Designing a nanobody against an ArsR family transcriptional regulator

Target, an ArsR family regulator from Alphaproteobacteria: METKDAADMLAALSYEARLMIFRYLVRMGPEGACAGDIAKDCEITASTLSHHLNQMRNAGLIERTRQSRSLIYVANFNSMNALIDFLSDECCNGQPELCR

Starting nanobody: ELQLVESGGGLVQAGGSLTVSCAASGRFFSIYDLGWSRQAPGKERELVAGITYRGRTAYADSVKGRFTISRDNAKNTLYLQMNSLKPEDTAMYYCAALSGWYSFETFLDSAQYWGQGTQVTVSG

Modelled complex:
């Protein structure tokens, strides 16, 4: 993972609503959720949610897929794990136990 | 988002070897799980091989020991080295990407990006 990509992901997660959406989609797992369910369950208006979802997609945090005629949003689990690895890489002068 | 383009297909004699490639454009290639699938005429698409973003690989039983999947994140390229080719390997080969692969069986249903395919034909 490049530093610019990690910075963009962190910037996108630094807003409370986007952090809530991301954690919600992580909990939904690989099945994901449509925008209507995200709006309802995270209590975010449809117009505000659309803006947040685009920002999160552009940062590589979530993906959008078509299932039948619906658009389904899924957390990018590899992005989450790669970001954690990036933050802990070379941690503690090669003592990874200190970063757990 | 990724755009995927396969190349390197062609006609090969049985017992021969061929490498197919998948060039990716777009951002975040290094964090996608990748795979090769194939579809022969009149058959369903099947996953041939997959590789996670951390480099762990898995293969269909029909190709184990003959095919090798690999990735080069510096070149944004996925490879499939095919050895000891058989006529049964004749198919359109598709590159695919997804963002959270946990089992061989779920790859095809979870894949988010697909290439257009490259034809591999193995003559007896």
């Amino acid at each position: 993972m490049e530093t610019k990509d990690a910075a963009d992901m962190l910037a996108a997660l630094s807003y409370e609503a986007r952090l809530m959406i991301f954690r919600y989609l992580v909990r939904m797992g690989p099945e994901g959720a449509c925008a209507g369910d995200i709006a309802k369950d995270c209590e975010i208006t449809a117009s505000t949610l659309s803006h947040h979802l685009n920002q999160m997609r552009n940062a590589g945090l979530i993906e959008r897929t078509r299932q039948s005629r619906s658009l389904i949003y899924v957390a990018n689990f590899n992005s989450m794990n790669a970001l954690i690895d990036f933050l802990s890489d070379e941690c503690c002068n090669g003592q990874p136990e200190l970063c757990r | 988002e990724l755009q995927l383009v396969e190349s390197g297909g062609g006609l090969v004699q049985a017992g021969g070897s061929l490498t197919v490639s998948c060039a990716a454009s777009g951002r975040f290639f290094s964090i996608y799980d990748l795979g090769w699938s194939r579809q022969a005429p009149g058959k369903e698409r099947e996953l041939v091989a997959g590789i996670t973003y951390r480099g762990r690989t898995a293969y269909a039983d029909s190709v184990k020991g003959r095919f090798t999947i690999s990735r080069d994140n510096a070149k944004n390229t996925l490879y499939l080295q095919m050895n000891s080719l058989k006529p049964e390997d004749t198919a359109m080969y598709y590159c695919a990407a997804l963002s959270g692969w946990y089992s061989f069986e779920t790859f095809l249903d979870s894949a988010q990006y697909w290439g257009q395919g490259t034809q591999v034909t193995v003559s007896g």

The site spans target helices carrying D5, D8, M9 and the stretch from F77 to D85, a strand carrying E63 and T65, and loops around P30, G60 and N76. It mixes acidic side chains with polar and nonpolar surfaces, and the binder reaches it with all three of its variable loops, CDR1, CDR2 and CDR3. Residues are numbered sequentially along each chain, not by an antibody scheme.

All structures and outcomes here are computed predictions, and no binding has been measured. Each round makes one edit to the template, meaning the best design so far, and is judged against it.

1. Q: What does Y113->K do in the binder's CDR3? A: It is predicted to strengthen binding. The tyrosine lies against target E63 and hydrogen bonds to it, whereas lysine forms a salt bridge, so pairing opposite charges plausibly helps. Binder I31, S99 and W101 also gain contacts with target A82, N78 and G29, respectively. K113 enters the template.

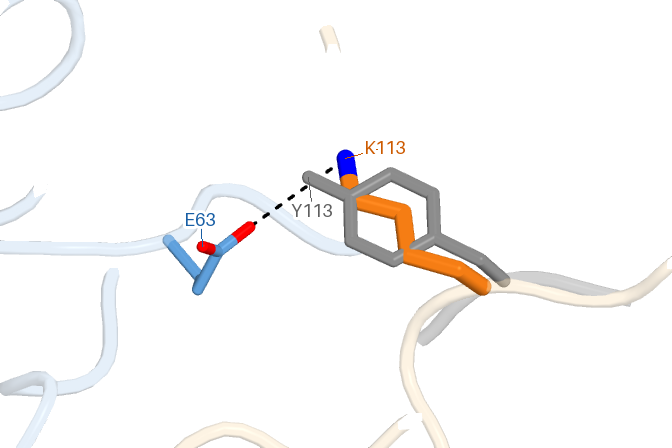
Y113->K beside target E63, with the old side chain gray, the new one orange and the target blue. Dashes in these pictures mark polar contacts in a single prediction; the text follows the consensus of the predictions, so the two can differ.

2. Q: What follows from adding a methyl group in CDR3 with G100->A? A: Binding is predicted to weaken. Glycine only grazes target F77 and N78. Alanine rests against F77, but binder S99 loses its backbone hydrogen bond to that residue, and binder W101 leaves target G29 and P30. Some new contacts form nearby, yet the methyl appears to unsettle the loop. The template keeps G100.

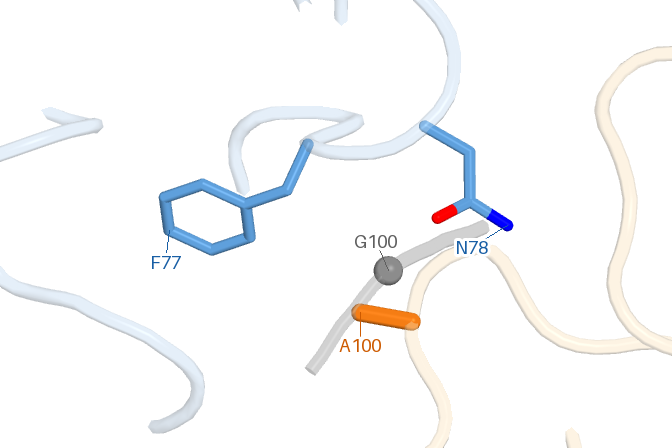
G100->A with target F77 and N78.

3. Q: How does S99->V, one position earlier, fare? A: This edit is predicted to weaken binding greatly. Serine sits against target N76 while its backbone hydrogen bonds to the backbones of target F77 and N78. With valine, the nanobody cannot be placed reliably. A branched side chain may crowd this close approach of the two chains. Serine stays.

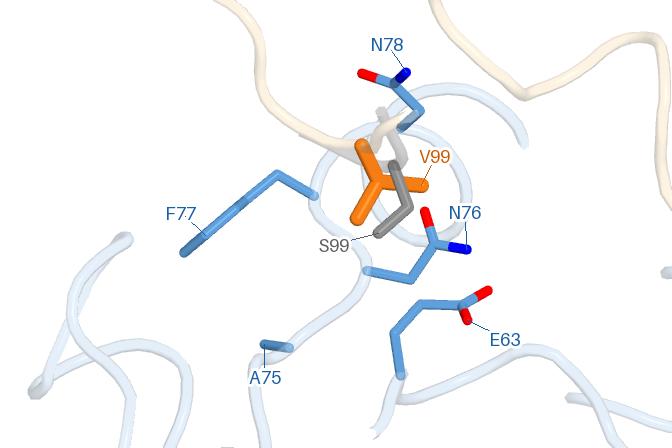
S99->V near target N76, F77 and N78.

4. Q: What happens with Y32->P in CDR1? A: A large weakening of binding is predicted. Tyrosine hydrogen bonds to target E63, and the proline variant has no dependable bound arrangement to compare. Proline lacks the hydroxyl and restricts the backbone, and either could be responsible. The edit is dropped.

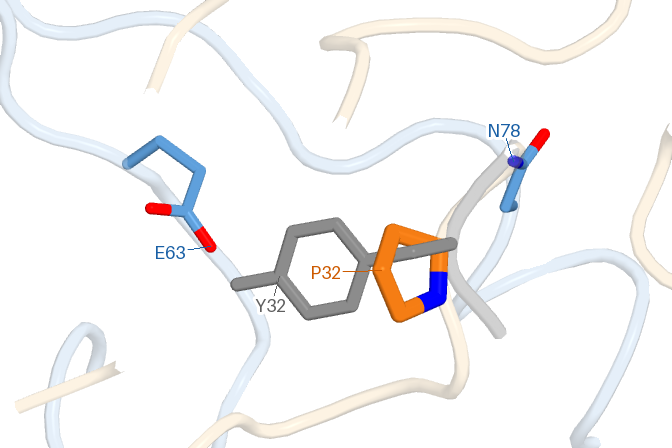
Y32->P laid onto the template's pose, with target E63 and N78.

5. Q: What comes of W101->L in CDR3? A: Leucine is predicted to weaken binding. Tryptophan covers target G29, P30 and F77 and hydrogen bonds to the backbone of target A75. Leucine keeps only P30 and F77, probably because it is too small to span the patch. Binder I31 and S99 also lose contacts with target A82 and N78, respectively. W101 remains.

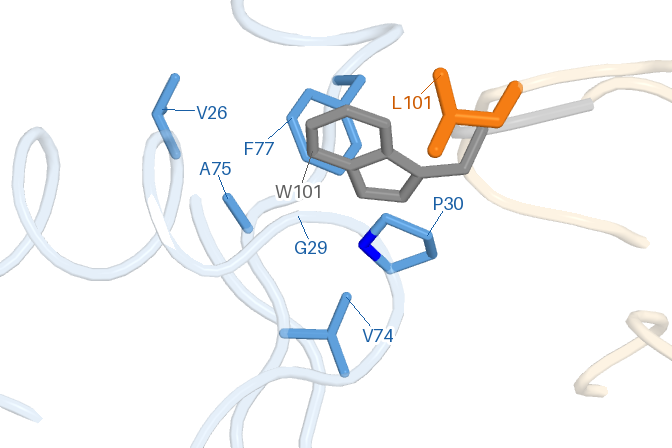
W101->L among target G29, P30, A75 and F77.

6. Q: How does the design respond to S110->Y in CDR3? A: Binding is predicted to strengthen. Serine has no lasting contact with the target, while tyrosine lies against target P30 and E31 and hydrogen bonds to E31. Its longer reach and hydroxyl seem to suit this loop. Meanwhile, binder W101 trades its hydrogen bond for packing against target V74 and A75. Y110 is carried forward.

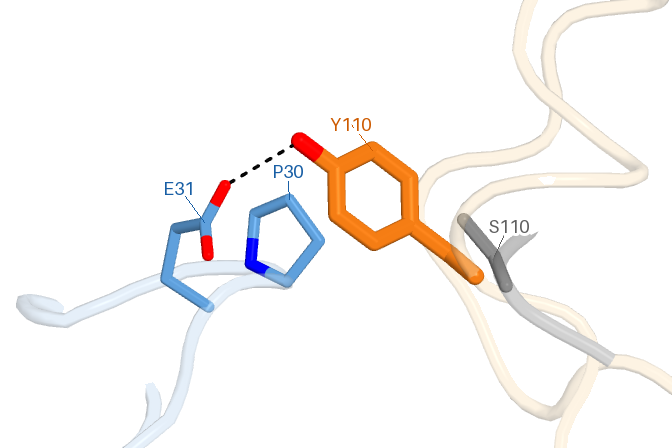
S110->Y with target P30 and E31.

7. Q: What does a negative charge in CDR3, S103->D, bring? A: It is predicted to weaken binding. Neither residue touches the target consistently, so direct contacts do not explain the result. Binder W101 loses target G29, P30 and V74 as binder Y102 moves onto P30, which suggests an indirect effect on loop shape. The template is unchanged.

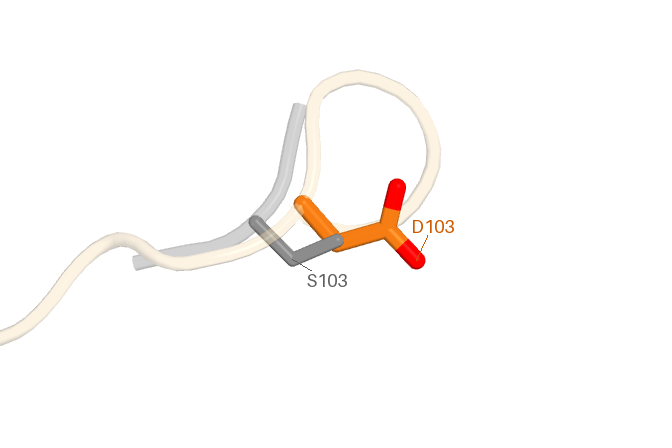
S103->D, with no target residue close enough to draw.

8. Q: Back in CDR1, what is the effect of Y32->L? A: The edit is predicted to weaken binding sharply. Tyrosine both touches and hydrogen bonds to target E63, whereas leucine merely brushes target N78. The salt bridges from binder K113 to target E63 and from binder E1 to target R57 also disappear. Together with round 4, this suggests a need for tyrosine's reach and polar tip, and Y32 stays.

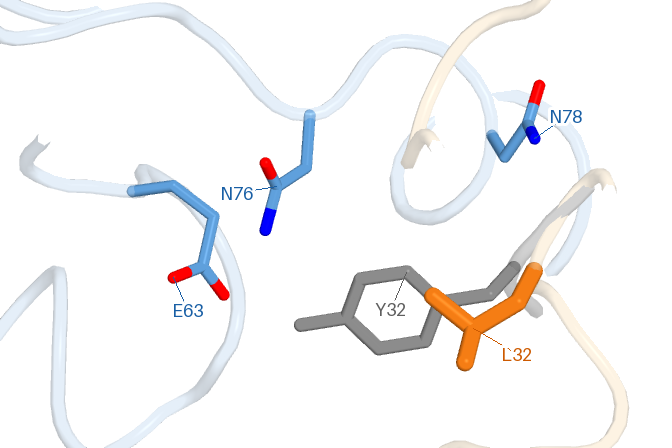
Y32->L with target E63, N76 and N78.

9. Q: What does adding a hydroxyl with F28->Y do in CDR1? A: The prediction is that it weakens binding. Both rings sit against target D5, M9, A59 and G60, and tyrosine adds a hydrogen bond to the A59 backbone. These local contacts do not account for the loss, though binder W101 does let go of target V74 and A75. F28 is retained.

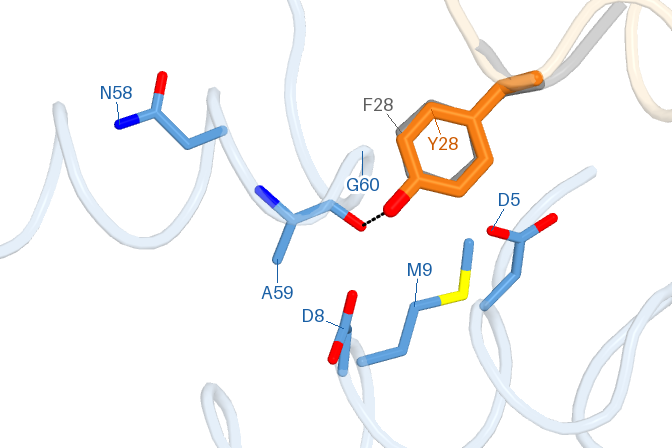
F28->Y among target D5, M9, A59 and G60.

10. Q: How does G100->V in CDR3 turn out? A: Valine is predicted to weaken binding greatly. Like alanine, it leans on target F77, which glycine hardly meets. Binder S99 again loses its backbone bond to F77, and binder W101 loses target G29 and P30. The larger side chain costs more, suggesting that the loop needs glycine's small size or backbone freedom. G100 stays.

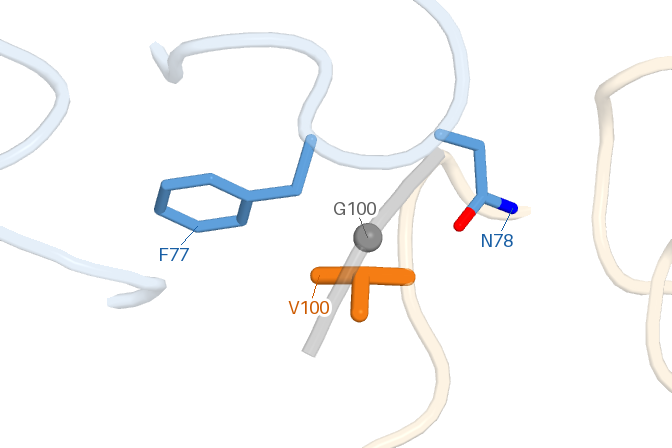
G100->V beside target F77 and N78.

11. Q: What results from Y53->K in CDR2? A: Binding is predicted to weaken severely. The tyrosine rests on target N78, and the lysine variant yields no trustworthy placement. A flexible, charged chain may be a poor substitute for the flat ring, but there are no new contacts with which to check this. The template keeps Y53.

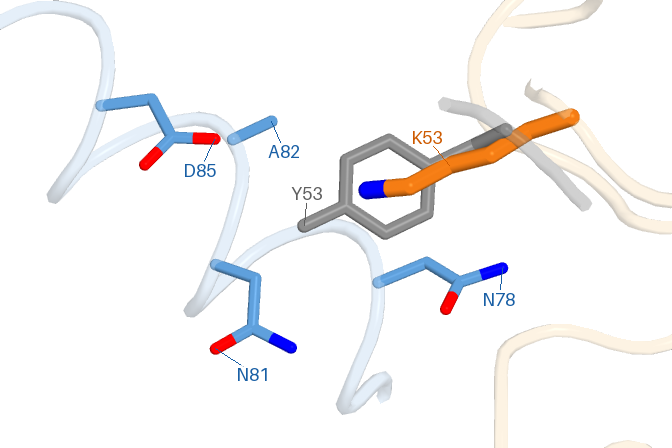
Y53->K near target N78, N81, A82 and D85.

12. Q: What about F28->H in CDR1? A: Histidine is predicted to weaken binding. Of phenylalanine's partners on the target, it holds G60 and gives up D5, M9 and A59. Both replacements tried here are more polar than phenylalanine, so the patch seems to prefer a nonpolar ring. The edit is set aside.

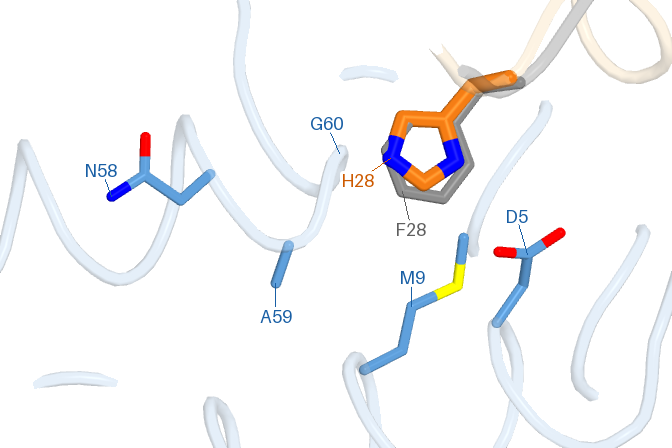
F28->H with target D5, M9, A59 and G60.

13. Q: Where does W101->V in CDR3 lead? A: It is predicted to weaken binding by a wide margin. Tryptophan now spans target G29, P30, V74, A75 and F77, and valine holds none of them steadily. Binder Y110 also stops packing against target E31. With leucine's milder loss in round 5, this points to side-chain size as important here. Tryptophan is kept.

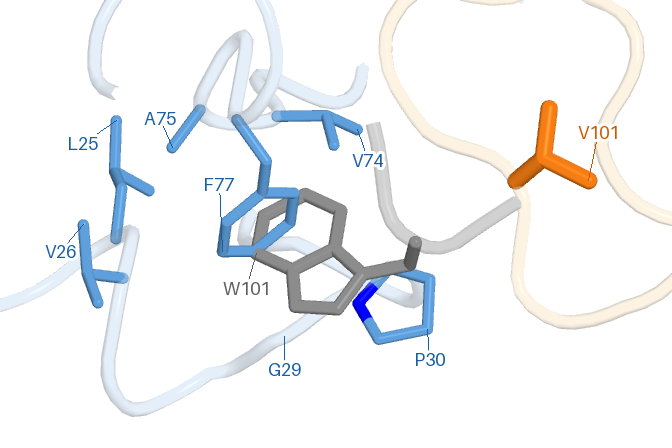
W101->V among target G29, P30, V74, A75 and F77.

14. Q: What does S99->R change in CDR3? A: Arginine is predicted to weaken binding greatly. It still touches target N76, but lacks serine's hydrogen bond to it and the backbone pairing with target F77 and N78. Binder Y32, W101 and Y110 lose some packing too. Since valine also fares badly, a small polar residue probably fits best, and S99 remains.

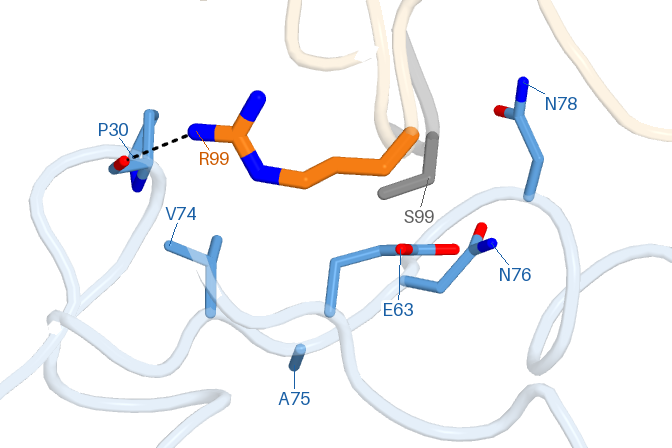
S99->R near target E63, N76 and N78.

15. Q: What does exchanging isomers with I31->L do in CDR1? A: The swap is predicted to strengthen binding. Both residues touch target S79 and make a backbone hydrogen bond with target N78, so their own contacts leave the gain unexplained. Binder E1 no longer sits close to target E63, which may ease repulsion between the two acids. L31 joins the template.

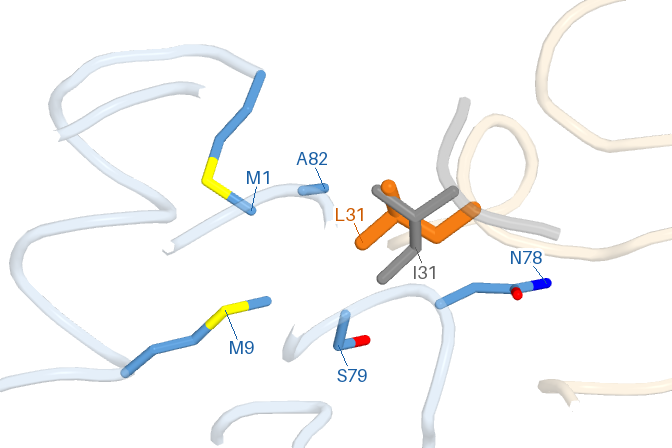
I31->L with target N78, S79 and A82.

16. Q: How does L31->K fare at the same position? A: Binding is predicted to weaken steeply. Lysine preserves leucine's contacts with target N78 and S79 and adds target M1 and A82, so lost contacts are not the explanation. One possibility is the cost of placing a charge among partly nonpolar neighbours with no salt bridge to offset it. Leucine stays.

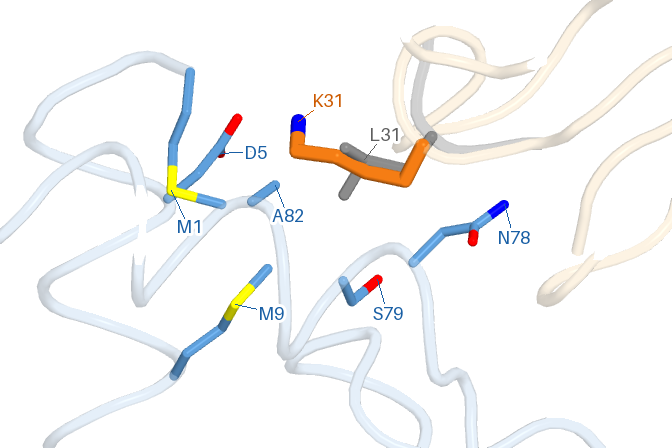
L31->K among target M1, N78, S79 and A82.

17. Q: What is the effect of R54->K in CDR2? A: Predicted binding stays about the same. Arginine and lysine each form a salt bridge with target D85, which suggests that either positive side chain serves. The template keeps R54.

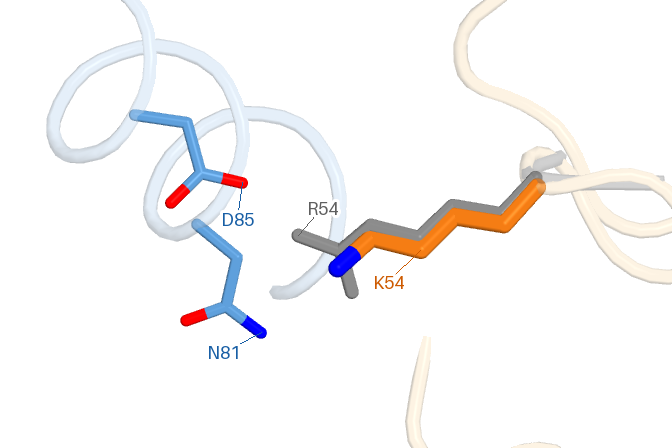
R54->K beside target N81 and D85.

The best design overall carries Y113->K, S110->Y and I31->L. Together they are predicted to strengthen binding greatly over the starting nanobody, although confidence in the modelled interface is moderate.

Final nanobody: ELQLVESGGGLVQAGGSLTVSCAASGRFFSLYDLGWSRQAPGKERELVAGITYRGRTAYADSVKGRFTISRDNAKNTLYLQMNSLKPEDTAMYYCAALSGWYSFETFLDYAQKWGQGTQVTVSG

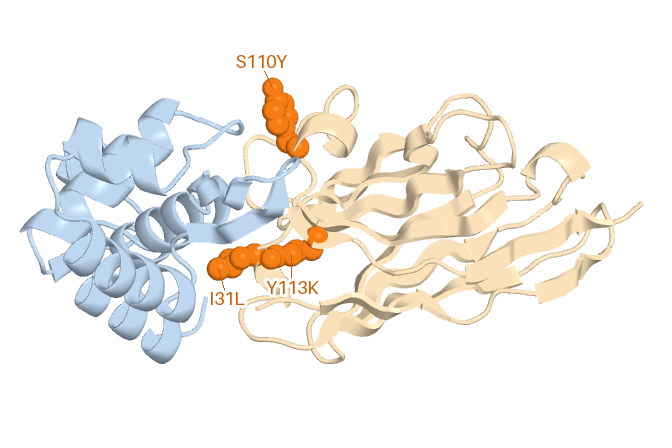
The whole final complex, with the target pale blue, the binder pale orange and the side chains changed from the start as orange spheres.

What this target appears to want from a binder is a closely fitted CDR3. There the predictions favor a small, polar S99 whose backbone pairs with target F77 and N78, glycine at 100, and the broad ring of W101 across target G29, P30, V74, A75 and F77. They also favor a tyrosine at binder position 110 to reach target P30 and E31, and a lysine at 113 opposite target E63.

In the other binder loops, the predictions favor nonpolar F28 against target M9 and A59, leucine at 31, Y32 bonded to target E63, and Y53 against target N78. Either arginine or lysine at binder position 54 pairs with target D85. Binder R27 forms salt bridges with target D5 and D8, and binder D33 hydrogen bonds to target N78, but no round tests their importance.

On the binder, the predictions advise against enlarging 99 or 100, shrinking 101, making the ring at 28 more polar, giving up the tyrosines at 32 and 53, or placing lysine at 31 or aspartate at 103. An added contact is not enough by itself: several edits gain one and still weaken predicted binding, so each side chain is best judged along with its effect on the rest of the interface.